Substitutions in a minibinder against a tRNA-splicing endonuclease

The target is the tRNA-splicing endonuclease from Thermoprotei.

Target sequence: MQFSGELLGDKIVVFDVNEARAIYDLGFYGKPLGIAKPRSTKDITKPLELSLLEGLFLAEQDILKVSHLGKVMSVQDIESYANSIIAKFKPLYLVYKDLKRRGFIVRSGIKFGADFAIYTLGPGIEHAPFVISVLDGSEKISVNELMSYGRVSHSTRKKLVLAIVNPRLNEIKYIMFKWVKM

Starting binder sequence: MEESFEERFRRLFREAFGGDPDPNARVRPYPLPDGSYEVVVEFEDGATLTLYTADPDFIEWLREIFEPLR

The predicted pose of the binder on its target:
């Protein structure tokens, strides 16, 4: 069974509500339009917005067919498009895939100032989630970027994990970030 | 025996990722011609993080984060 999504700007939208609910049920992918905090899959009563990471991941598994202006996009087309509009898409996608392979539920971390928010067991679990910030170890990182990670760890009471990517070797090192006052 | 909040997160990290949550690292500043620094954080397994700064106080801050027992 293959679901259908439409590329719209920086999102992939699943307009069929039954398909949206099915995709959300697979692993809490996406956000329903106009519903900020769905409590369960029953709350998926609107089209689903997928990130380009989620859309590419589902397309690589043949779960999602992505179209743009009536034309079906290949996996390579989606990846090339995402690379063209998201500055660090490649290291982000490497980490996203690795977190999914490890069995995590992976959500956007933007409201925490991070790249991802992950859960080990699922919604309603008492364990505090990790937030993940992705660093390309082959490129230079600004002081302001690193200091922003310290503020995330301190202000949110979540544990910040840094995912340091070597994109040449497709290797990822995970470390817990220790906040230190400056 | 009751597990602290921090011990629980470290256990969950090891179960999930398999590695040391607090690996040893060295912070190595390399002066650049313009008076700024390329700062390399090098972990024991060879992984690196490279940063750029003109502020030597930032280098000490990096050491406190990554080299707490130097």
């Amino acid at each position: 069974m293959q679901f259908s999504g439409e590329l719209l700007g920086d999102k992939i939208v699943v307009f069929d509500v039954n398909e949206a609910r099915a995709i959300y049920d697979l692993g809490f992918y996406g956000k329903p339009l106009g519903i900020a905090k769905p409590r369960s899959t029953k709350d998926i009563t609107k089209p689903l917005e997928l990130s380009l990471l989620e859309g590419l991941f589902l397309a690589e598994q043949d779960i999602l067919k992505v179209s743009h202006l009536g034309k079906v996009m290949s996996v390579q087309d989606i990846e090339s498009y995402a690379n063209s509009i998201i500055a660090k898409f490649k290291p982000l996608y490497l980490v996203y895939k690795d977190l999914k392979r490890r069995g995590f539920i992976v959500r956007s971390g933007i409201k925490f100032g991070a790249d991802f928010a992950i859960y080990t067991l699922g919604p309603g679990i008492e364990h505090a989630p990790f937030v993940i910030s992705v660093l390309d170890g082959s490129e230079k990182i600004s002081v302001n970027e690193l200091m922003s990670y310290g503020r995330v760890s301190h202000s949110t009471r979540k544990k910040l994990v840094l995912a340091i990517v070597n994109p040449r070797l497709n290797e990822i090192k995970y470390i817990m970030f220790k906040w230190v006052k400056m | 025996m009751e597990e602290s909040f921090e011990e629980r997160f470290r256990r969950l990290f090891r179960e999930a990722f398999g590695g040391d949550p607090d690996p040893n690292a060295r912070v190595r500043p390399y002066p650049l011609p313009d008076g700024s620094y390329e700062v390399v954080v090098e972990f024991e397994d060879g992984a690196t993080l490279t940063l750029y700064t003109a502020d030597p106080d930032f280098i000490e801050w990096l050491r406190e984060i990554f080299e707490p027992l130097r």

All structures and binding outcomes here are inferred by computation rather than measured.

Problem: The starting binder cannot be placed reliably on the target, so the contacts of its Y52, in strand 3, are unknown. What does Y52Q do?

Solution: It gives a predicted gain and is carried forward. Q52 hydrogen bonds to target K140, which suggests that a flexible amide suits this lysine better than a bulky ring.

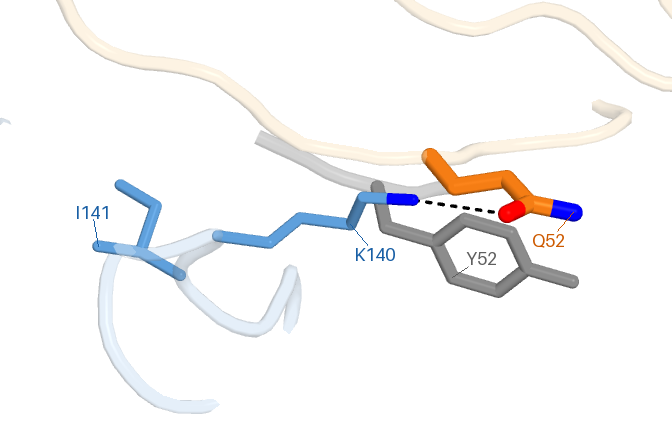
Y52Q beside target K140 and I141, with the old side chain gray, the new one orange and target residues blue. Only one of the repeated predictions is pictured each time, with dashes for its possible hydrogen bonds; the discussion ignores those that don't recur across predictions.

Problem: In binder helix 1, L12 touches target F130, while F13 rests against F130, V161, Y174, I175 and M176. How does L12V+F13Y compare with the best design so far?

Solution: It is far inferior by the score and is dropped. No dependable binding arrangement emerges. Valine's shorter reach or tyrosine's hydroxyl in a greasy patch could be responsible, but this round cannot separate them.

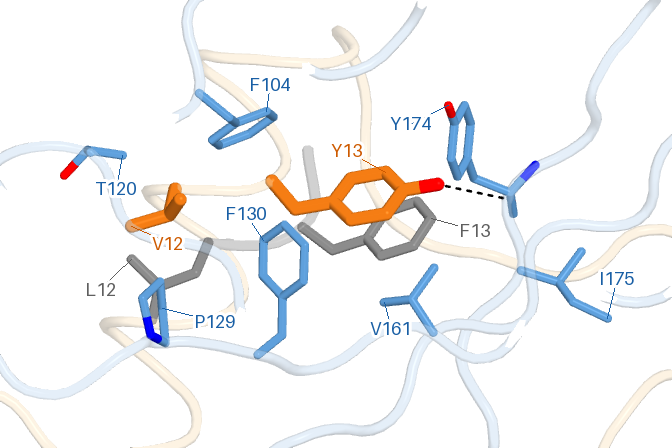
L12V+F13Y near target F130, V161, Y174 and I175.

Problem: Binder L51, in strand 3, lies against target I141. What follows from L51Y?

Solution: A large predicted loss follows, so leucine stays. The binder's placement becomes uncertain, perhaps because a rigid ring cannot fit where the smaller leucine meets the target.

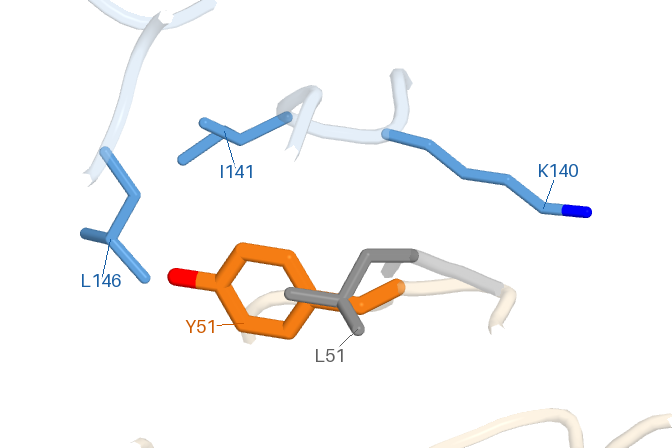
L51Y with target K140, I141 and L146.

Problem: In binder helix 1, R10 grazes target M176. Binder F17 contacts target L99, R102, F130, V161 and Y174, and its backbone hydrogen bonds to R102. How does R10E+F17K fare?

Solution: The pair underperforms badly in silico and is set aside. The model cannot settle on a complex. Putting charged lysine into a largely hydrophobic site is a plausible cause, though the charge reversal at binder position 10 may contribute.

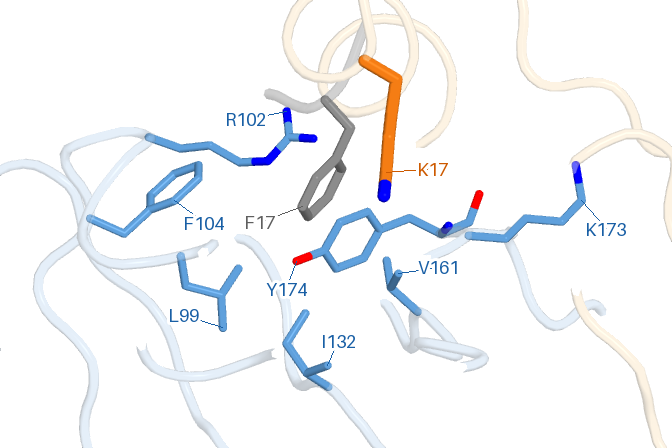
F17K, overlaid on the earlier design's pose, near target L99, R102, V161 and Y174.

Problem: From strand 2, binder F43 meets target I164, K173 and I175. What is the effect of F43N?

Solution: The variant is expected to be a much weaker binder and is not kept. It has no reliable docked position. A small polar amide probably cannot replace the ring's cover over the isoleucines and the lysine's hydrocarbon stem.

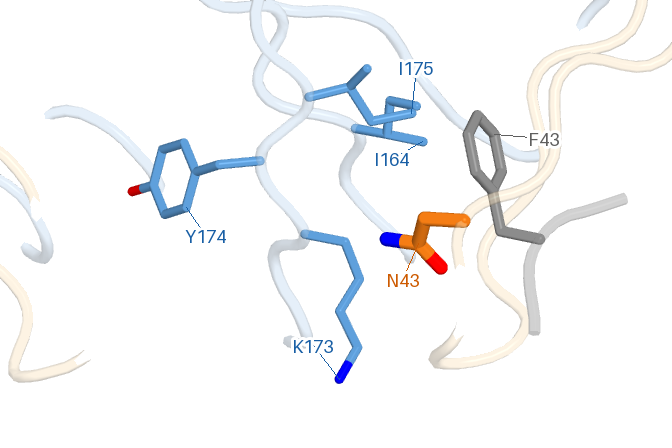
F43N facing target I164, K173, Y174 and I175.

Problem: Binder loop residue P21 nestles against target M176, and their backbones share a hydrogen bond. What happens with P21F?

Solution: The predicted loss is large, and proline remains. The new contacts cannot be assigned with confidence. Proline restricts the backbone, so it may hold the loop in the shape needed to pair with the target strand.

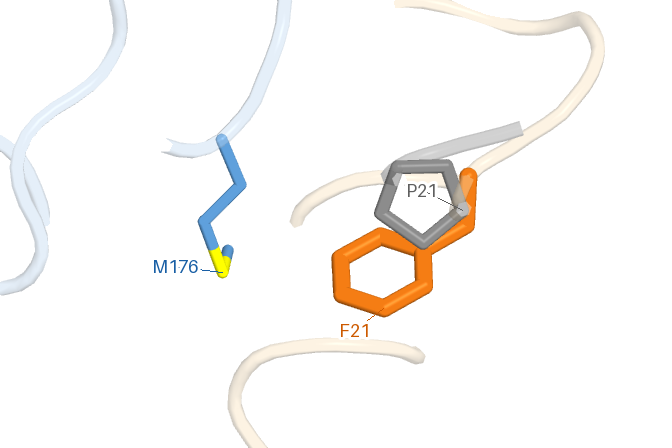
P21F next to target M176.

Problem: Binder F17 sits among target L99, R102, F130, V161 and Y174. How does F17W, which keeps the side chain aromatic, perform?

Solution: By the score it is far inferior, and it is discarded. No convincing complex is modelled. Tryptophan may be too large, and together with the lysine variant this suggests a site sensitive to both shape and chemistry.

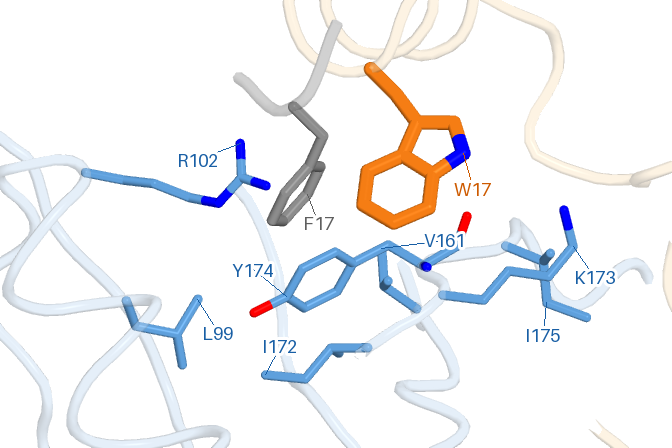
F17W, superimposed on the earlier design's pose, with target L99, R102, V161 and Y174.

Problem: Binder T48, in strand 3, only brushes target G137 and I164. What comes of T48R?

Solution: It outperforms the best design so far in silico and joins Y52Q. R48 makes the same faint contacts, so these do not explain the gain. Elsewhere, binder L51 now reaches target V143 and L146, and binder F66 reaches target L162, possibly reflecting a small shift in how the binder sits.

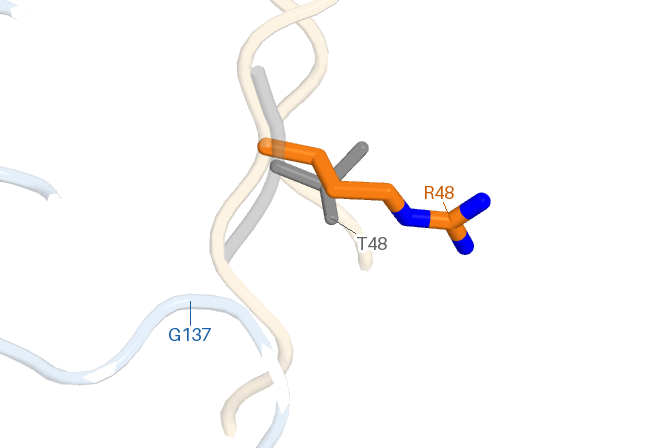
T48R near target G137.

Problem: Binder F9, in helix 1, leans on target P129, F130 and K159, while binder F43 covers target I164, K173 and I175. Where does F9I+F43R rank?

Solution: It is a large predicted loss, and neither substitution is retained. The binding geometry is unresolved. A polar replacement for F43 may be costly, as asparagine was, but removing the F9 ring could also matter.

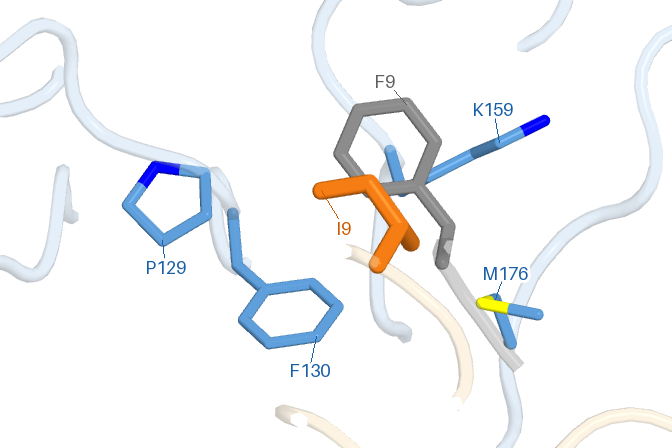
F9I with target P129, F130, K159 and M176.

Problem: Binder F13 occupies the patch formed by target F130, V161, Y174, I175 and M176. What does F13W change?

Solution: A weaker binder is expected, so F13 stays. W13 keeps target V161, Y174 and I175 but loses F130 and M176. Binder F9 loses target P129, binder L12 loses target F130, and binder F17 loses its backbone bond to target R102, while binder F5 picks up target P129, K158 and K159. The larger ring seems to displace helix 1.

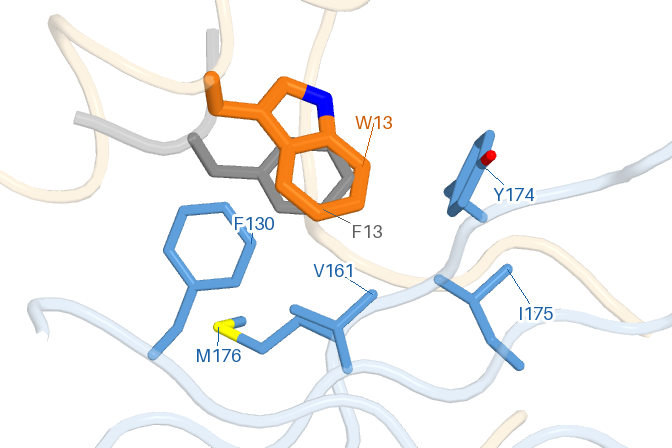
F13W among target F130, V161, Y174, I175 and M176.

Problem: Binder loop residue P23 touches target I175, whereas binder V41, in strand 2, has no lasting target contact. What results from P23V+V41L?

Solution: This pair underperforms by a wide margin in silico and is left behind. Its position on the target is uncertain. Losing proline might loosen the loop, or leucine might crowd the binder's own fold.

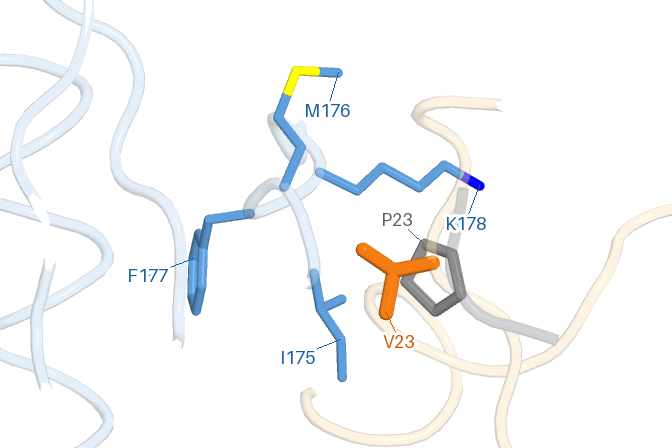
P23V alongside target I175, M176, F177 and K178.

Problem: Binder P21 pairs with target M176, and binder I65, in helix 2, presses against target F177 and V180. How does P21M+I65M do?

Solution: It is far inferior by the score and goes no further. The prediction offers no trustworthy interface. The result fits a need for proline's rigidity, although flexible methionine may also fill the I65 site less snugly.

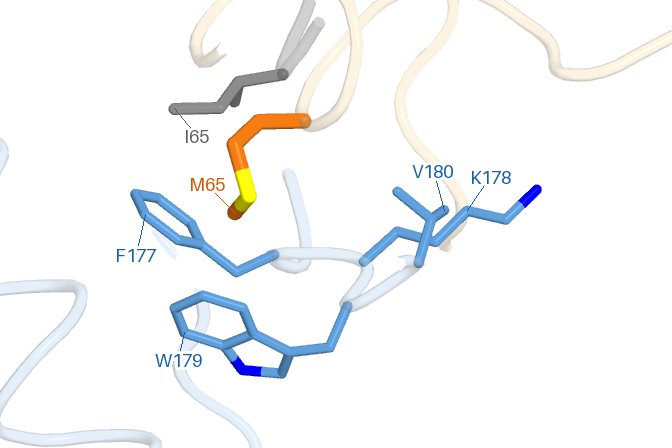
I65M beside target F177, K178, W179 and V180.

Problem: In helix 2, binder W61 spans target V143, L146, M147, V180 and M182 and hydrogen bonds to the V180 backbone. Binder I65 meets target F177 and V180. What does W61M+I65N bring?

Solution: It brings a large predicted loss and is rejected. No bound arrangement is well supported. Methionine lacks tryptophan's broad face and ring NH, and asparagine puts a polar group against hydrophobic partners, so either could undermine this helix's fit.

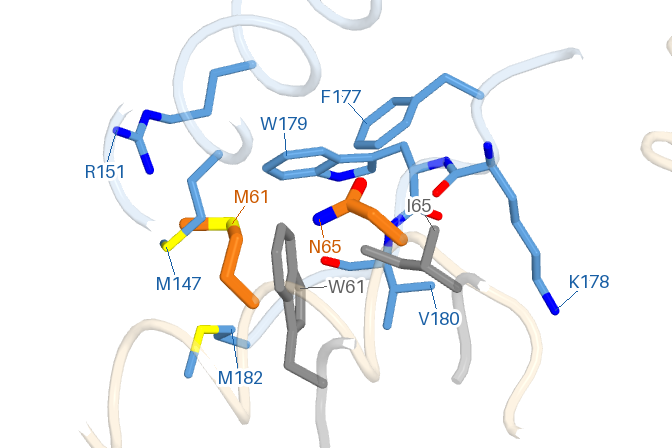
W61M+I65N, placed on the earlier design's pose, near target M147, F177, V180 and M182.

Problem: Binder L51 now contacts target I141, V143 and L146, and binder D57, in helix 2, skims target M182. What is predicted for L51F+D57I?

Solution: It is expected to be a much weaker binder and is not adopted. It cannot be positioned with confidence. As with L51Y, a ring may be too bulky here, even without a hydroxyl, though D57I could share the blame.

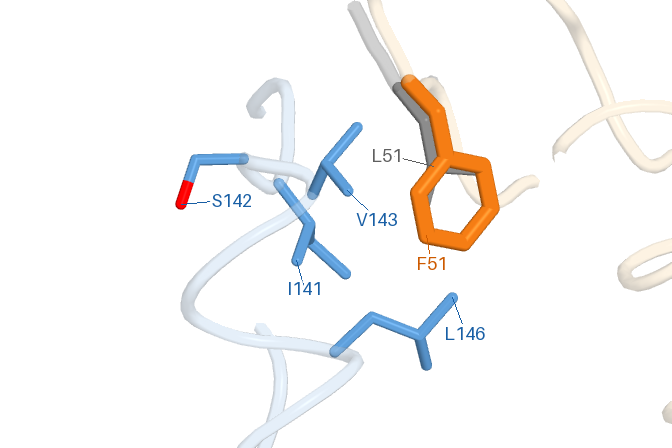
L51F with target I141, S142, V143 and L146.

Problem: Binder F9 lies on target P129, F130 and K159, and binder P21 both touches and hydrogen bonds to target M176. How does F9W+P21V compare?

Solution: It underperforms in silico, leaving the best design so far unchanged. W9 keeps the same partners, while V21 touches M176 without the backbone bond. Binder R10 comes close to the like charge of target K178. Binder F58 gains target L146, but binder L51 and F66 lose target V143 and L162, respectively. The missing bond and charge repulsion are plausible causes, though neither substitution is tested alone.

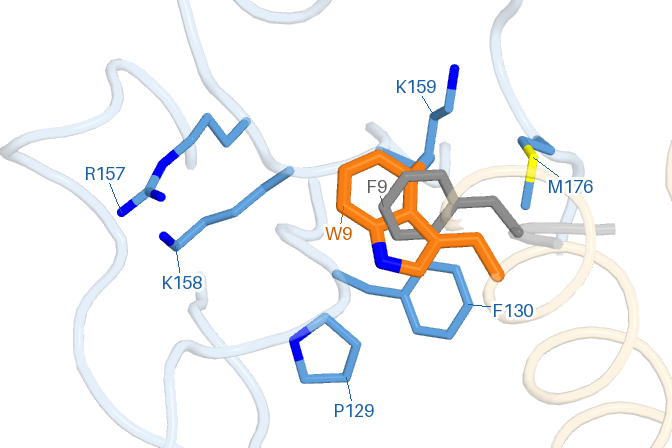
F9W near target P129, F130 and K159.

Problem: Binder F5, in helix 1, has no consistent target contact, and binder E64, in helix 2, touches target V180. What does F5E+E64R do?

Solution: The pair is far superior by the score and is kept. R64 still touches V180 and adds a hydrogen bond to the backbone of target K181, while E5 has no steady partner. The contacts gained in the T48R round disappear, so they seem dispensable. Arginine's long reach may secure helix 2, and glutamate may suit position 5 better than an unengaged ring, but the credit cannot be divided.

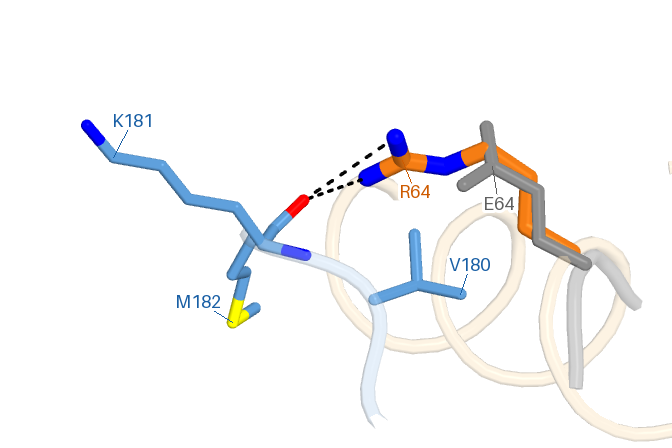
E64R beside target V180, K181 and M182.

The best design overall carries F5E+T48R+Y52Q+E64R. It shows a large predicted gain over the start and has a confidently modelled interface.

Final binder sequence: MEESEEERFRRLFREAFGGDPDPNARVRPYPLPDGSYEVVVEFEDGARLTLQTADPDFIEWLRRIFEPLR

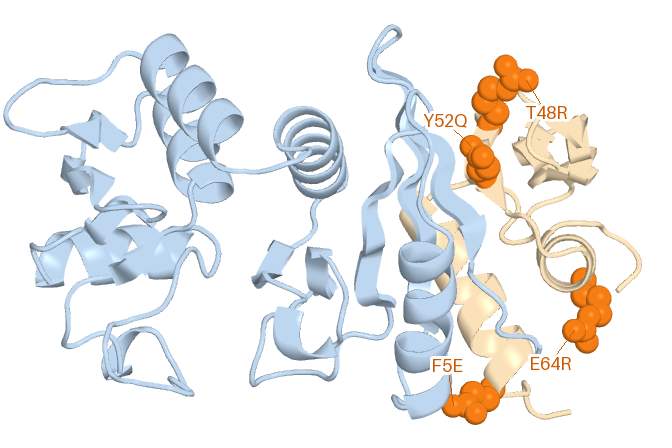
The final complex, with the target pale blue, the binder pale orange and side chains that differ from the start as orange spheres.

The predictions favor a binder that covers this target's hydrophobic surface with closely fitted side chains. Phenylalanine is preferred at binder positions 13 and 17, against target V161 and Y174, and at 43, against target I164 and I175. Leucine suits position 51, beside target I141, and proline suits position 21, where the backbone pairs with target M176. Binder F9, L12, P23, W61 and I65 extend the nonpolar cover, although they are only varied in paired substitutions.

Around this core, the favored design has polar partners: binder Q52 and E38 for target K140, binder D45 for target K173, and binder R64 for the backbone of target K181. The backbone of binder T50 also bonds to that of target I141. The predictions argue against larger rings at binder positions 13 and 17, aromatic residues at 51, polar or charged groups in the hydrophobic patches, and replacing the proline at 21.